How can a small helical protein grip a surface of strands and loops where acidic side chains lie among aromatic rings and small hydroxyl groups? Carboxylates are costly to bury without a partner, while rings favor being covered. The human CXXC motif containing zinc binding protein poses this problem to an 87-residue minibinder. All structures and binding effects here come from model predictions, and experiments might tell a different story.

Target sequence: MGKIALQLKATLENITNLRPVGEDFRWYLKMKCGNCGEISDKWQYIRLMDSVALKGGRGSASMVQKCKLCARENSIEILSSTIKPYNAEDNENFKTIVEFECRGLEPVDFQPQAGFAAEGVESGTAFSDINLQEKDWTDYDEKAQESVGIYEVTHQFVKC

Starting binder, the first working design: GYREAVRRVIEVLRRHLAGEFESEEEFLRELKRALIAARRAARRAGLHNDPKFKEALDAALKAIRLGELDDPAVVREIIRLFEELLQ

Here is the predicted structure of the unmutated complex.
């Protein structure tokens, strides 16, 4: 059992408050079994809205999965209180945007997709349903009369 | 490189003028991809804050946002701005 942080790094141009939106936001992950080391080669997603009870009164999780190799029952929980935006002052530095409580399901890769939101840094112009699958995104801020963008999105996992 | 990425933007815009895309969605997707590549190449070359590059990029992204790329005059002006980057 342990916490793993997902950290994001991006180059922001005229954008701030980049964040996942909603309990239906899909965190696409590749998972490793903490018991035997088996890594799934398929992307899976977890969501805040998909809470399930753990047996033995041990609380809840975002996903419970039995390892196909070693039969260990594993789980992972999105820690909702740890979800934080990536702001303009974070530019080009890694910042934790979410933490997971890992009980045998350990994330080893992350694929951002749709469902992000952000705002123009000076204007407050809202940008919704941002898709980061290509690890970049760009648009025009009509209020500020300038281009906005998110580029070179990368991530890492850190035990915490 | 930078020059090749700029030429790619121009190529996509010219193909649009020639009616070579099957849909507006395909065109806009290809144009945004080319603009992002050009901005990336500009940054690596130290040119992403160059006023001429910013003018061209802003004009293209504004036209996408405002839905102005069905007007050939708008498209030709954007091409001119990107061609100036190759001088």

What does Arg39Asn/Asp58Met do, with one edit in binder helix 2 and the other in helix 3? Predicted affinity stays about the same, so the working design stands. Binder Arg39 forms a salt bridge with target Glu13 and lies against Tyr151, whereas Asn39 touches target Thr138. Met58 exchanges the aspartate's hydrogen bonds to target Ser147 for packing against Tyr140, Glu146 and Ser147. Gains and losses may cancel.

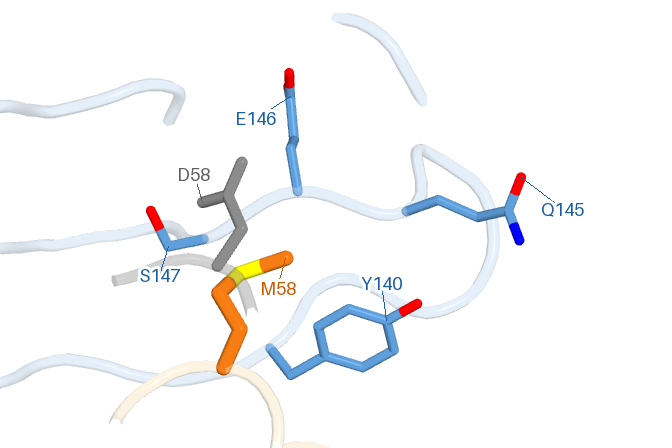
Asp58Met, with the old side chain in gray, the new one in orange, and target Tyr140, Gln145, Glu146 and Ser147 in blue. These views use one predicted model apiece and draw its polar contacts as dashes; a bond that most other predictions lack is treated as absent in the text.

How does Arg65His, in helix 3, fare? Predicted affinity decreases, and the candidate is dropped. Both side chains rest on target Tyr140 and Glu142, but the shorter, mostly neutral histidine trades a salt bridge with Asp139 for a hydrogen bond to Glu142. Binder Leu66 also loses touch with that glutamate. In this setting the trade seems a poor one, even though binder Lys32 now pairs with target Asp139.

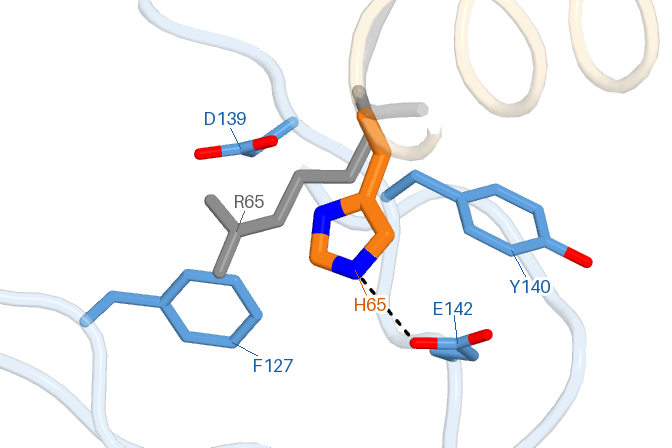
Arg65His beside target Asp139, Tyr140 and Glu142.

What follows from Leu57Gln/Arg65Tyr, both in helix 3? The pair decreases predicted affinity and is set aside. Gln57 settles against target Ser147, which leucine only grazes. Tyr65 behaves like histidine, hydrogen bonding to target Glu142 and giving up Asp139. That shared loss may matter in the starting binder, though the two edits are not separated.

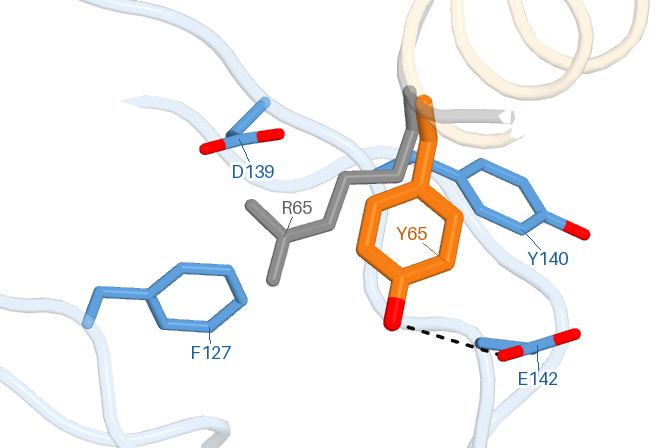
Arg65Tyr with target Asp139, Tyr140 and Glu142.

What about Arg39Met/Asp58Asn? Predicted affinity holds level, and neither edit is kept. Asn58 preserves the hydrogen bonds to the backbone and side chain of target Ser147, so these apparently need no charge. Met39 stays on target Tyr151 but leaves Glu13, which pairs with binder Arg43 instead, perhaps in compensation.

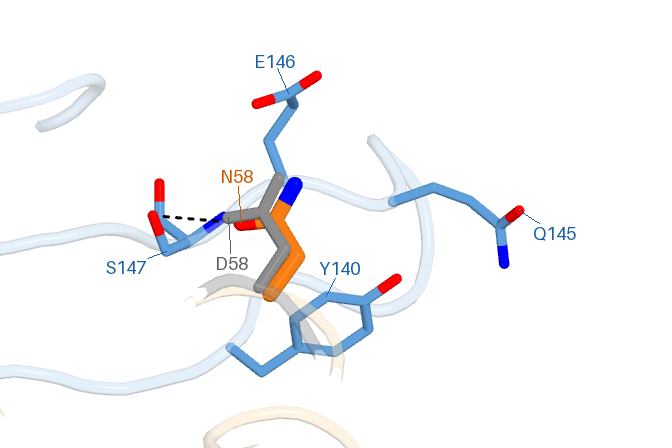
Asp58Asn near target Tyr140, Gln145, Glu146 and Ser147.

How does Leu61Gln/Arg65Lys compare? There is little change in predicted affinity, and the starting binder remains the working design. In helix 3, Gln61 keeps leucine's contact with target Thr138, adds a hydrogen bond to it and reaches Tyr140. Lys65 reproduces arginine's contacts, including the bridge to target Asp139. The new hydrogen bond may only repay the cost of taking an amide out of water.

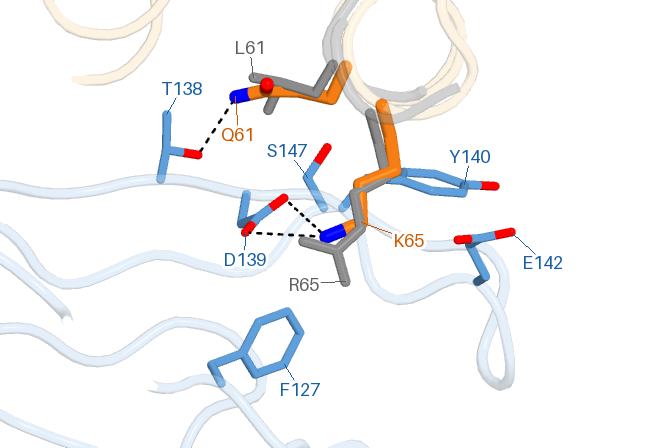
Leu61Gln/Arg65Lys facing target Thr138, Asp139, Tyr140 and Glu142.

What happens with Arg39Tyr alone? Predicted affinity increases, and this candidate becomes the working design. Tyrosine lies against target Glu13 and Tyr151 as arginine does, but without the salt bridge. A broad ring may cover this patch better than asparagine or methionine, neither of which touches both residues. Nearby, binder Arg40 switches its salt bridge from target Asp136 to Glu152, while binder Leu57 and Asp58 gain packing against target Ser147 and Glu146, respectively.

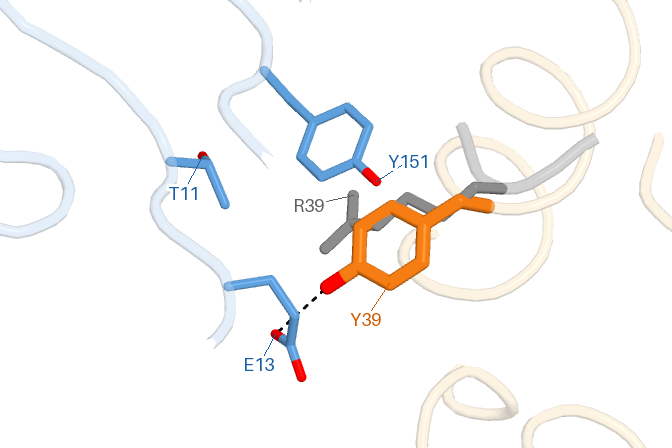
Arg39Tyr beside target Thr11, Glu13 and Tyr151.

With binder Tyr39 in place, what does Leu57Gln/Arg65Tyr do? This time predicted affinity increases, and both edits carry forward. Tyr65 again gives up salt bridging, lying on target Tyr140 and hydrogen bonding to Glu142. Gln57, however, now hydrogen bonds to target Glu13, and binder Lys62 gains a hydrogen bond to target Gln145. Plausibly, removing binder Arg39 frees the glutamate for a new partner. The same edits can have opposite effects among different neighbors.

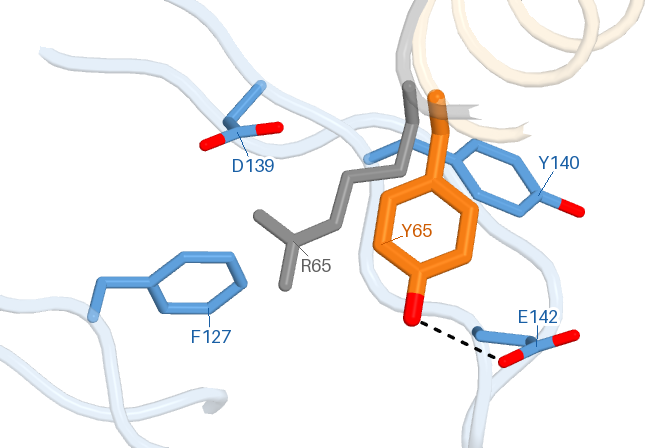
Arg65Tyr near target Phe127, Asp139, Tyr140 and Glu142.

Where does Leu28Val/Arg40Lys, in helix 2, lead? It brings a slight increase in predicted affinity and joins the working design. Neither side chain at binder position 28 makes lasting contact with the target. Lys40 stays against target Tyr151 and Glu152 but moves the salt bridge from Glu152 to Asp136, and binder Arg33 pairs with target Glu134. Better charge pairing could account for the gain, although an indirect effect of Val28 is possible.

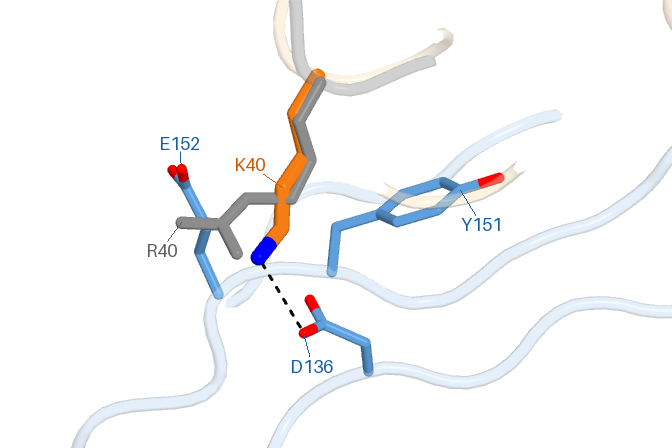
Arg40Lys among target Asp136, Tyr151 and Glu152.

What is the effect of Tyr65Lys? Predicted affinity is essentially unchanged, so tyrosine stays. Lysine still touches target Tyr140 and Glu142, and a salt bridge to Asp139 replaces the hydrogen bond to Glu142. With several contacts shifting elsewhere, the two arrangements appear comparable.

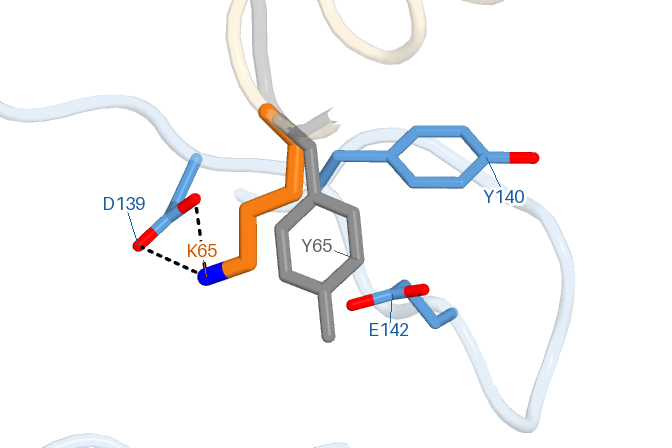
Tyr65Lys against target Asp139, Tyr140 and Glu142.

And Gln57His/Tyr65Ala? This candidate leaves predicted affinity about where it is and is not adopted. His57 hydrogen bonds to target Ser147 instead of Glu13, while Ala65 retains only the contact with target Tyr140. A large side chain at binder position 65 thus seems dispensable here, though a new bridge from binder Arg44 to target Glu152 may mask a loss.

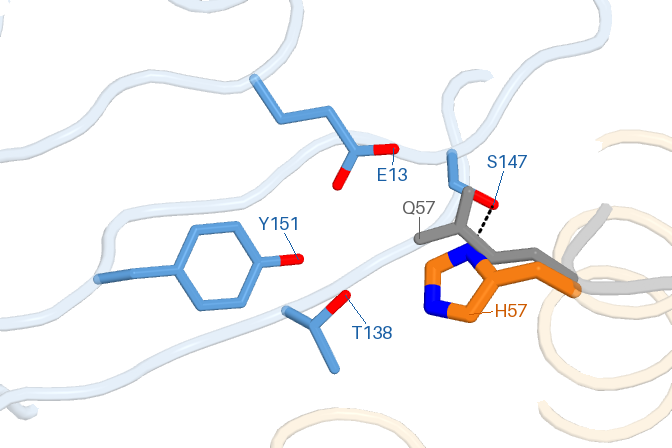
Gln57His with target Glu13, Thr138, Ser147 and Tyr151.

What comes of Ile36Leu/Gln57Leu? Predicted affinity decreases sharply, and the working design is retained. From helix 2, Ile36 spans target Asp136, Trp137, Thr138 and Tyr151, but the differently branched leucine reaches only the last two. Leu57 cannot hydrogen bond to target Glu13 and merely brushes Ser147, and binder Tyr39 also loses its contact with that glutamate. Poorer fit, a lost polar partner or both could be responsible.

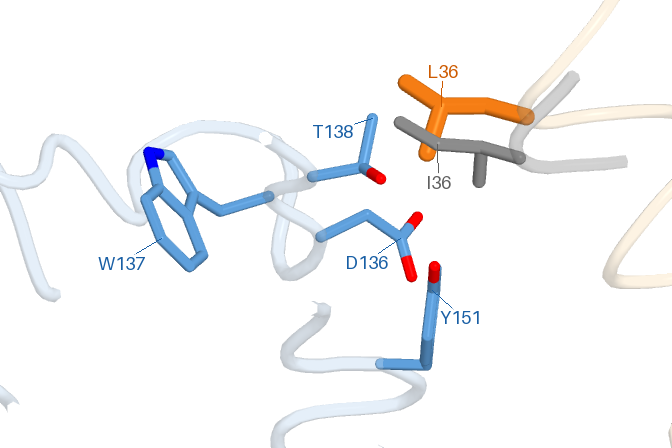
Ile36Leu over target Asp136, Trp137, Thr138 and Tyr151.

How does the binder respond to Lys62Tyr in helix 3? Predicted affinity hardly moves, and lysine remains. Tyrosine keeps the contact with target Tyr140 but lacks the hydrogen bond to Gln145, suggesting that this bond is expendable.

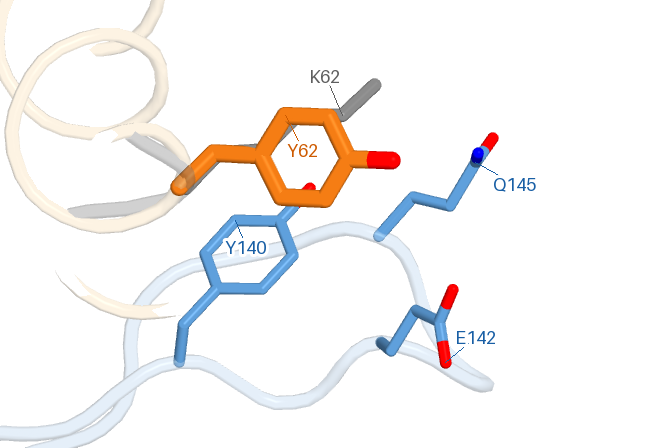
Lys62Tyr beside target Tyr140, Glu142 and Gln145.

How does Tyr39Met/Tyr65Arg turn out? Predicted affinity is roughly unchanged, and neither edit is taken up. Met39 keeps target Tyr151 but lets go of Glu13, which also loses its hydrogen bond from binder Gln57. Arg65 exchanges contact with target Tyr140 and the hydrogen bond to Glu142 for a salt bridge to Asp139. That bridge, with another from binder Arg44 to target Glu152, may offset the losses.

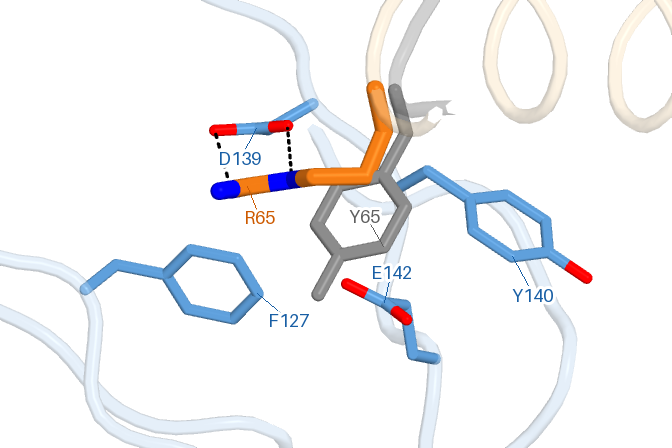
Tyr65Arg near target Phe127, Asp139, Tyr140 and Glu142.

What does Gln57Leu/Lys62Trp give? The result is a large decrease in predicted affinity, and the candidate is discarded. Leu57 touches target Ser147 but loses the hydrogen bond to Glu13. Trp62 covers target Tyr140 and Glu142 while giving up Gln145. Since binder position 62 tolerates tyrosine and both steep decreases involve Gln57Leu, that edit is the likelier cause. It is never tested alone, however, and other candidates lose the same hydrogen bond without penalty, so the contacts do not fully explain the drop.

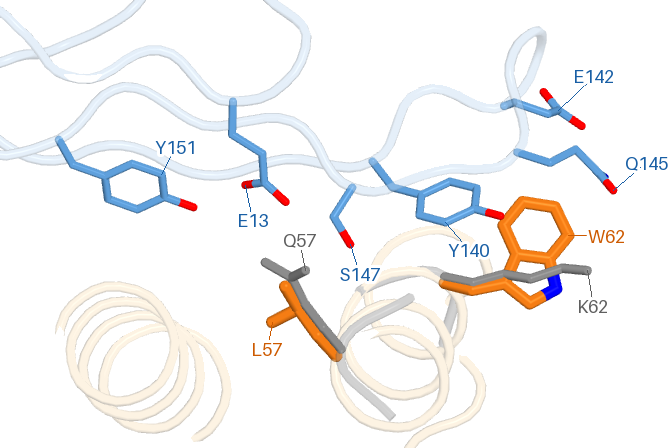
Gln57Leu/Lys62Trp with target Glu13, Tyr140, Glu142, Gln145 and Ser147.

The best design overall carries Leu28Val/Arg39Tyr/Arg40Lys/Leu57Gln/Arg65Tyr, with a confidently modelled interface and a large increase in predicted affinity over the start.

Final sequence: GYREAVRRVIEVLRRHLAGEFESEEEFVRELKRALIAAYKAARRAGLHNDPKFKEAQDAALKAIYLGELDDPAVVREIIRLFEELLQ

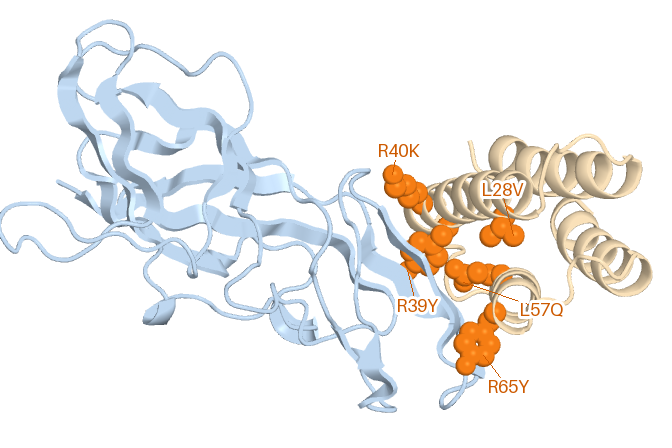
The final complex, with the target in pale blue, the binder in pale orange and the side chains that differ from the start as orange spheres.

What, then, does this target want from a binder? On binder helix 2, the predictions favor isoleucine at 36 and tyrosine at 39 to cover the patch around target Tyr151, flanked by basic side chains at 33, 40 and 43 that pair with target Glu134, Asp136 and Glu92. On helix 3, they favor a polar side chain at 57 once Tyr39 is present, with glutamine reaching target Glu13. Binder Asp58, Leu61, Lys62 and Tyr65 complete the interface around target Ser147 and Tyr140, though each accepts substitutes in some setting. The predictions argue against returning binder position 57 to leucine, at least alongside Leu36 or Trp62, and against histidine or tyrosine at 65 while Arg39 remains.